Mutating a nanobody against a Cytophagales lipocalin-like protein

The target is a lipocalin-like domain-containing protein from Cytophagales.

Target sequence: MKLFFIFIIFQFYSINDDLLYGKWKLYRSESFENILTSKNFQLQDEAQQQALAETFSKIIDGYFYDFKKDTAVFTDFKNYEIIELKGLWWTDGDTLIIGQINKISVQKYLITELNKSELHLKMINPRDGLVFKSRMMFKRED

Starting nanobody: DVQLVESGGGLVQPGGSLRLSCAASESTFSTYTWAWYRQGPGEQRELVAVIGSSGRQAYADSVKGRFTISRDNAKNMVYLLMSNLRPEDTAVYYCNRIDGGPWGQGTQVTVSS

Co-folded model of the target and the binder:
């Protein structure tokens, strides 16, 4: 009974992807927080702990999506550096999909929150389609 | 597996039009997002246009307003209508599922004055 009711709700209350337009800056990553509180992190020496925390802070500070009508400029983390990428974006139900223009690469996210000020995403694993539990949480940049 | 046959390419003058077709042997065709890519001489493949299962479309800036992607789920066909063609549109054009799969042979489009 609950699954049938949930299906009906999704049919009537689709994500309004017009709210996606504009620039969104990462302010919180639950996966980073889980790593920084993990047992493995606590067992690392102080220099390793500091380096990892500084890397995560750098990623958060520079991580964004800027959605135009059909295209997006966004960031990825490669070789310990933030790089800017360009892609096409679209939605399919509650799923945000981004295809890079110059590389055969597709990123999928479940949108769990979208309003004028907040965007929350969960990664969808490309291998098995499972939704990660951890949120990436973005604020709209003016 | 999936077999893809692109067709409809050719030699055209600048400002001309072509309609590309992609026949897909895919039993769940209607559930996928389909895309057109192109590859110019010595270039990497470039994503040009996508069409989602709901019919939602997106275009690269280089072709927006000139190219139109469409699909026919009953015939398992994807189309690319290209208008106002320019020499820089010269490439081999490929269709594929956006999530990947085998590539077809592609269809050559040559825009030359």
């Amino acid at each position: 009974m609950k699954l049938f009711f949930i299906f009906i709700i999704f049919q009537f209350y689709s994500i309004n992807d017009d709210l996606l337009y504009g620039k969104w800056k990462l302010y919180r990553s639950e996966s980073f927080e889980n790593i920084l509180t993990s047992k493995n992190f606590q067992l690392q020496d102080e220099a390793q702990q500091q380096a990892l925390a500084e890397t995560f802070s750098k990623i958060i500070d520079g991580y964004f999506y800027d959605f135009k009508k059909d295209t997006a400029v966004f960031t990825d983390f490669k070789n310990y550096e933030i790089i800017e990428l360009k892609g096409l974006w679209w939605t399919d139900g509650d799923t945000l999909i981004i295809g890079q223009i110059n590389k055969i690469s597709v990123q999928k996210y479940l949108i769990t929150e979208l309003n004028k000020s907040e965007l929350h995403l969960k990664m969808i694993n490309p291998r098995d389609g499972l939704v990660f539990k951890s949120r990436m949480m973005f604020k709209r940049e003016d | 597996d999936v077999q893809l046959v692109e067709s409809g390419g050719g030699l055209v003058q600048p400002g001309g039009s072509l309609r590309l077709s992609c026949a897909a042997s895919e039993s769940t065709f209607s559930t996928y997002t389909w895309a057109w890519y192109r590859q110019g001489p010595g270039e990497q493949r470039e994503l040009v246009a996508v069409i989602g299962s709901s019919g939602r479309q997106a275009y690269a800036d280089s072709v927006k307003g000139r190219f139109t992607i469409s699909r026919d789920n009953a015939k398992n066909m994807v189309y690319l209508l290209m208008s106002n063609l320019r020499p820089e549109d010269t490439a081999v054009y490929y269709c594929n599922r956006i999530d990947g799969g085998p590539w077809g042979q592609g269809t050559q489009v040559t825009v030359s004055s």

All structures and binding effects here are computed, not measured.

With the starting nanobody as the baseline, A58S with I98V sharply lowers predicted affinity. Originally, A58 in CDR2 rests against target D70, and I98 in CDR3 against target W90 and V106. The variant cannot be placed reliably, so contacts do not reveal whether the added hydroxyl or the shorter side chain is responsible. The start remains the current lead.

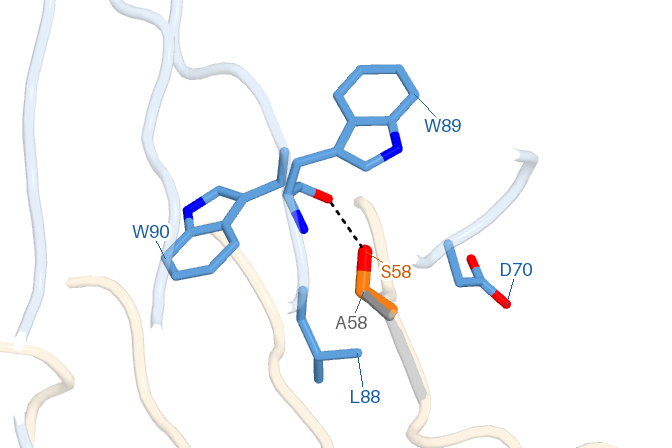
A58S near target D70, L88 and W90, with the old side chain gray, the new one orange and target residues blue. The close-ups each come from a single predicted structure, whose polar contacts are dashed; only those that persist from model to model count as bonds in the text.

Set against the current lead, the R56K and Q57E design comes out about even in predicted affinity. Lysine preserves this CDR2 position's salt bridge to target D17 and adds a hydrogen bond to target T91, while residue 57 only grazes target D70 either way. Neither mutation is kept.

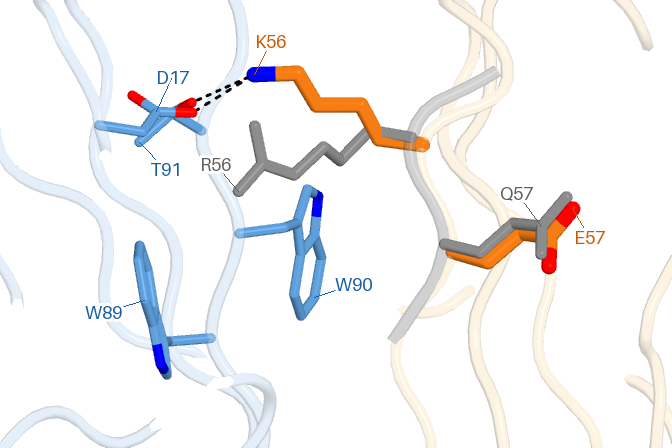
R56K and Q57E near target D17, W90 and T91.

Modelled binding after A58P and D99E is stronger. Alanine touched only target D70, whereas proline also reaches L88 and W90, a nonpolar surface that plausibly suits its ring. In CDR3, E99 retains the salt bridge to target K108. Framework Y37 now meets target I104, and binder R56 gains contact with target W89 and a hydrogen bond to the K69 backbone. The credit cannot be divided, and both mutations enter the current lead.

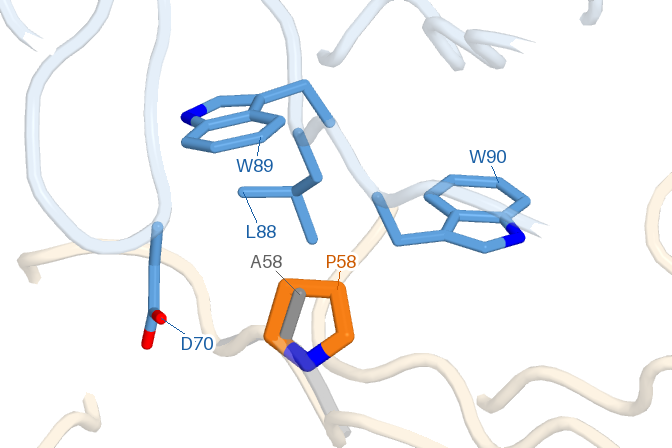
A58P near target D70, L88 and W90.

Given R56Y and P58Y, the model expects greatly diminished binding. Tyrosine cannot replace arginine's salt bridge to target D17, and it may be too bulky where proline sat against target L88 and W90. No dependable structure emerges to check either idea, and the pair is dropped.

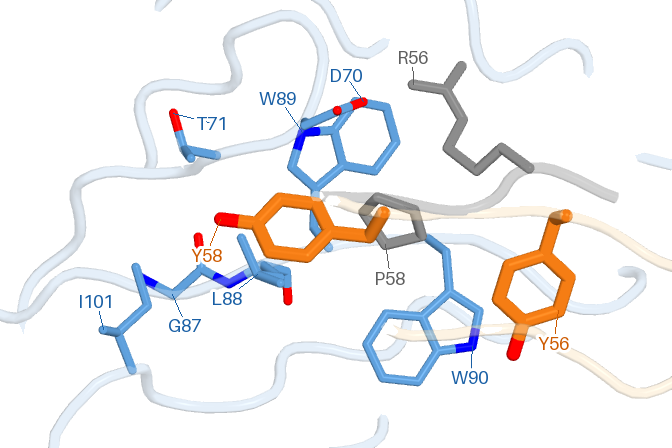
R56Y and P58Y laid onto the earlier design's pose, near target D70, L88 and W90.

Relative to the current lead, P58L with Y59E greatly lowers predicted affinity. Binder Y59 bonded to target D70 through its backbone, which glutamate could also do, but a negative side chain might repel that aspartate. Leucine meanwhile gives up proline's compact rigidity. The binding geometry is unresolved, and neither mutation stays.

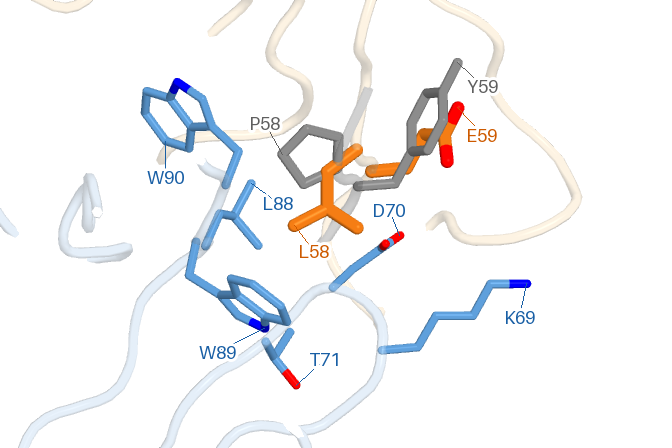
P58L and Y59E laid onto the earlier design's pose, near target D70, L88 and W90.

The S54N and Q57T design comes out ahead of the current lead in computed affinity. In CDR2, S54 had no lasting contact, but the longer asparagine hydrogen-bonds to the backbone of target T91 and lies against D92. Residue 57 still only skims target D70, making N54 the likelier contributor, though it is not tested alone. Binder R56 trades its contacts with target K69 and W89 for a hydrogen bond to T91, and framework E46 leaves target I101. This becomes the current lead.

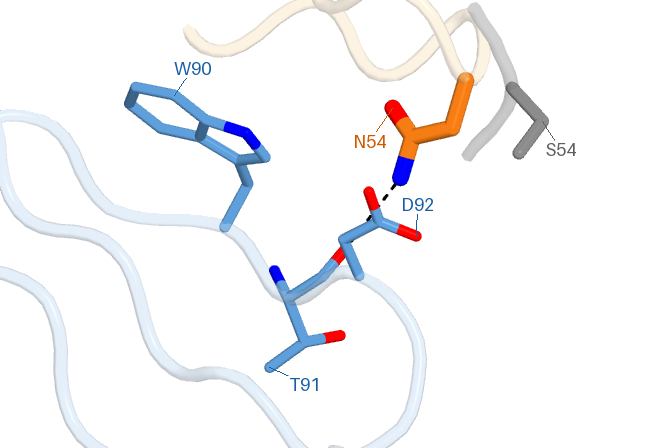
S54N near target W90, T91 and D92.

Predicted binding after V50L and I98V is much weaker. Leucine keeps this CDR2 position's contact with target W90 and adds L88, while V98 settles against W90, which I98 now only brushes in the lead. Binder R56 loses its bond to target T91. Crowding around the tryptophan is possible, but the contacts do not clearly explain so large a drop. The lead is unchanged.

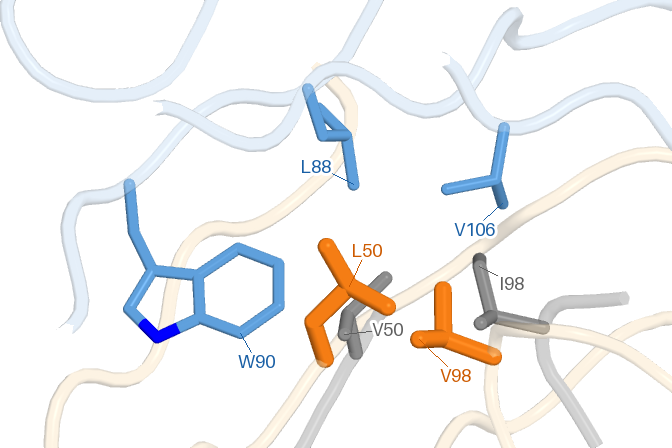
V50L and I98V near target L88, W90 and V106.

With T33D and I98P, the model expects essentially unaltered binding. In CDR1, aspartate keeps threonine's contact with target W90 and adds a hydrogen bond to it, and P98 leans on the same residue. Binder N54 loses contact with target D92, perhaps offsetting these gains. The mutations are not carried forward.

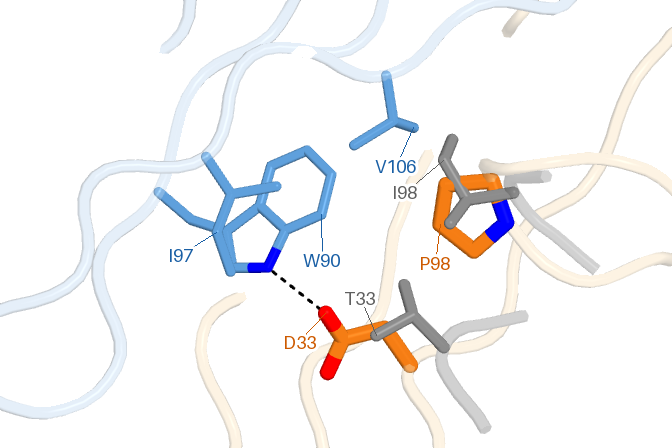
T33D and I98P near target W90, I97 and V106.

Taking the current lead as the baseline, V50T with N54L steeply lowers modelled affinity. Threonine introduces a hydroxyl where valine met target W90, and leucine's side chain cannot make asparagine's hydrogen bond to target T91. Either could hurt, but there is no trustworthy pose to inspect. Both are discarded.

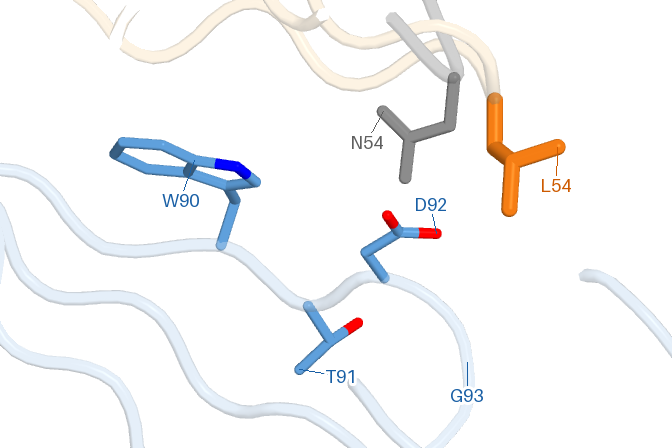
N54L near target W90, T91 and D92.

In predicted affinity, the P58A and Y59Q design falls far behind the current lead. Alanine retains target D70 but loses L88 and W90, while Q59 preserves the backbone bond to D70. Binder R56 also leaves target W90, and framework K64 loses its packing and salt bridge with target D70. New contacts from binder D61 to target T71 and binder I98 to target W90 apparently cannot compensate, so the lead stands.

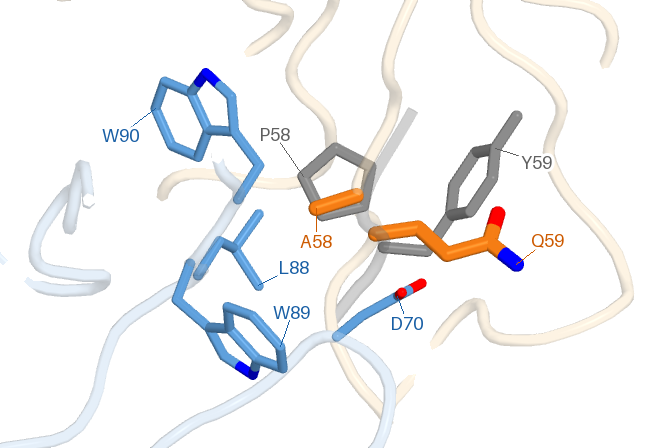
P58A and Y59Q near target D70, L88 and W90.

Computed binding after V50F and N54H is far weaker. Phenylalanine may overfill valine's space beside target W90, and histidine may not reproduce asparagine's fit to target T91 and D92. With the complex poorly defined, these remain inferences. The design is set aside.

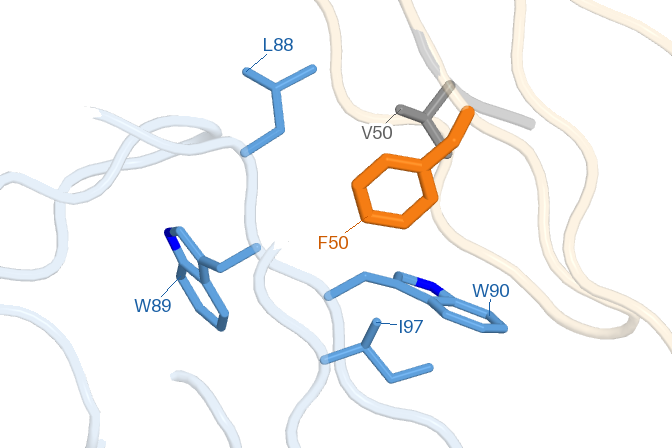
V50F near target L88, W90 and I97.

Given I98P and E99Y, binding is expected to diminish. In the current lead, both CDR3 residues make only glancing contact. Now P98 meets target W90, while Y99 lies against target V106, K108 and P126 and hydrogen-bonds to the backbones of I124 and N125. Framework R45 and E46 gain target I104 and I101, respectively. However, binder Y37 loses target I104, N54 loses target D92, and R56 loses its bond to target T91. The new contacts may come at the expense of better ones, and neither mutation is retained.

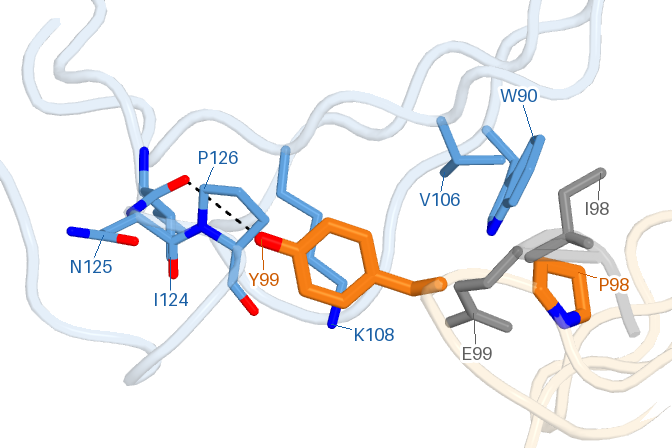
I98P and E99Y near target W90, V106, K108 and P126.

Compared with the current lead, reverting through N54S and P58A greatly lowers predicted affinity. Serine gives up target T91 and D92, and alanine keeps target D70 and L88 but loses W90, as does binder R56. Binder S53 regains a hydrogen bond to target D92, and binder I98 returns to target W90, without rescuing the design. This supports the joint value of N54 and P58, which both stay.

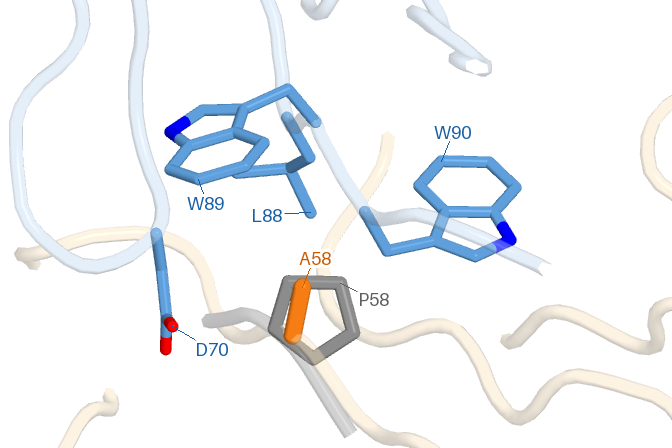
P58A near target D70, L88 and W90.

The modelled affinity of the P58R and I98L design comes out far behind the current lead. Arginine keeps proline's partners, forms a salt bridge with target D70, and touches target W89 while bonding to its backbone. L98 reaches target W90 and V106, and binder V50 gains target L88. Only the contact between binder N54 and target D92 disappears, so the contacts explain little. Confining a long, charged side chain may be costly. The lead is kept.

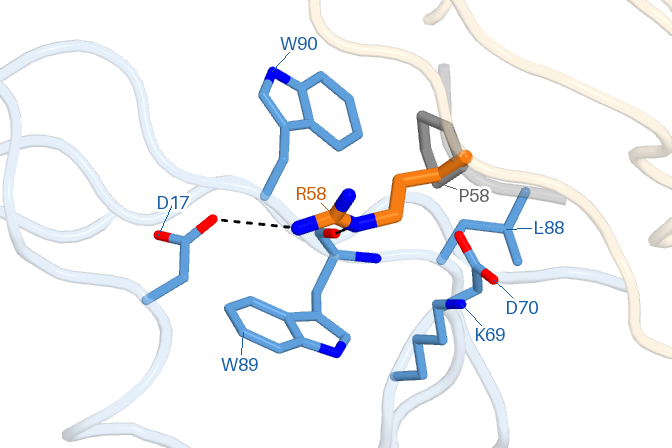
P58R near target D70, L88, W89 and W90.

Binding after R56L and E99S is predicted to be much weaker. R56 formed a salt bridge with target D17, rested on W90 and hydrogen-bonded to T91, and leucine's side chain offers neither polar interaction. Serine removes a negative charge loosely associated with target K108. The variant has no well-defined placement and is not adopted.

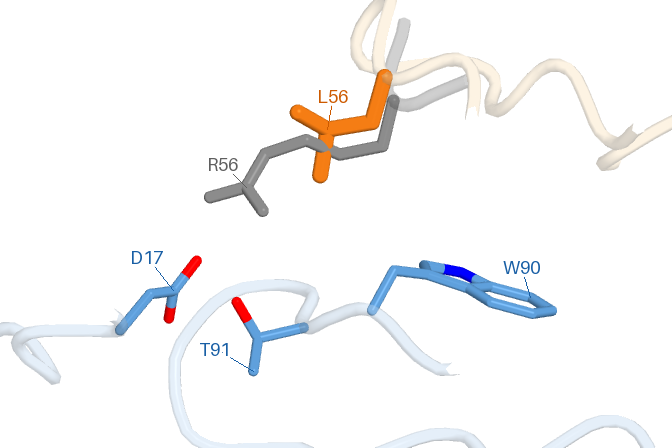
R56L near target D17, W90 and T91.

For R56L with E99H, the model expects severely diminished binding. Again no reliable complex emerges. Since E99 makes only light contact, the shared loss of arginine's bridge to target D17 is the simpler explanation, though both R56L designs also remove the glutamate. The lead holds.

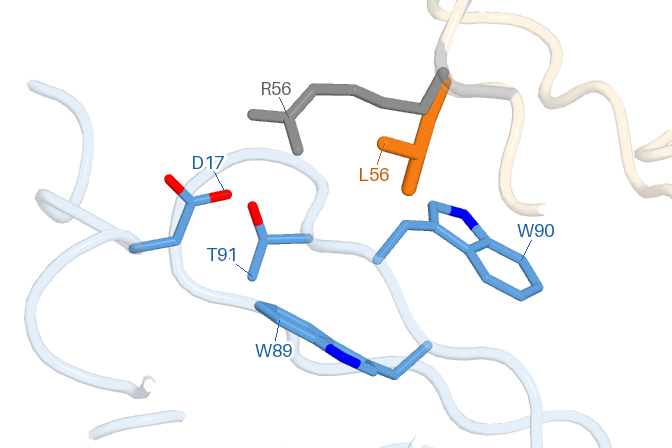
R56L laid onto the earlier design's pose, near target D17, W90 and T91.

Against the current lead, V50R with Y59L sharply lowers computed affinity. Arginine brings bulk and charge where valine met target W90. Leucine could keep the backbone bond to target D70, but removes an aromatic ring that may support the nanobody locally. The pose is too uncertain to separate these effects, and both mutations are dropped.

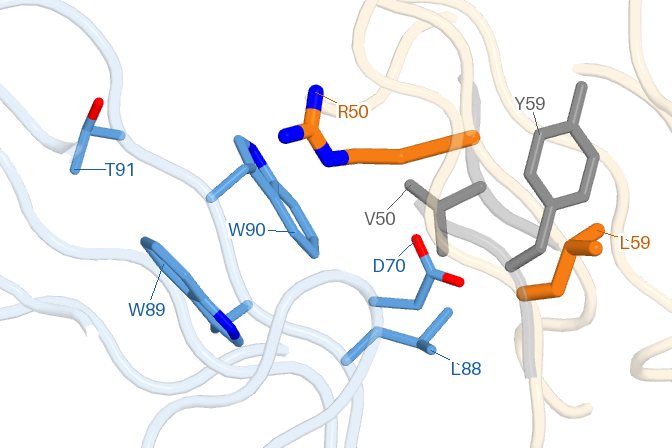
V50R and Y59L near target D70, L88 and W90.

The best design overall carries S54N, Q57T, A58P and D99E. It is predicted to bind far better than the start, with moderate confidence in its modelled interface.

Final nanobody: DVQLVESGGGLVQPGGSLRLSCAASESTFSTYTWAWYRQGPGEQRELVAVIGSNGRTPYADSVKGRFTISRDNAKNMVYLLMSNLRPEDTAVYYCNRIEGGPWGQGTQVTVSS

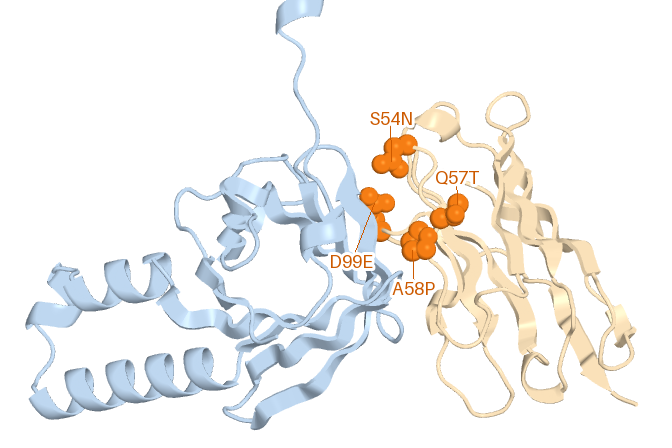
The final complex, with the target pale blue, the binder pale orange and side chains that differ from the start as orange spheres.

The predictions favor compact side chains around target W90 and L88, with polar contacts alongside. Because mutations came in pairs, individual preferences are inferred. On the binder, they point to proline at 58, valine at 50, asparagine at 54 to reach target T91 and D92, and a positive residue at 56 facing target D17, where lysine also appears acceptable. Binder T33 adds to the W90 contact, and Y59 and K64 hold target D70. In the framework, L47 lies against target L88, G99 and I101, pairing backbones with I101, while Y37 and W103 meet target I104; none of these three was varied.

Binder positions 33, 57 and 98 appear to allow some substitution. The predictions disfavor designs with larger or polar residues at 50, uncharged residues at 56, or replacements for N54, P58 or Y59, and they give no assurance that a larger side chain binds better simply because it touches more of the target.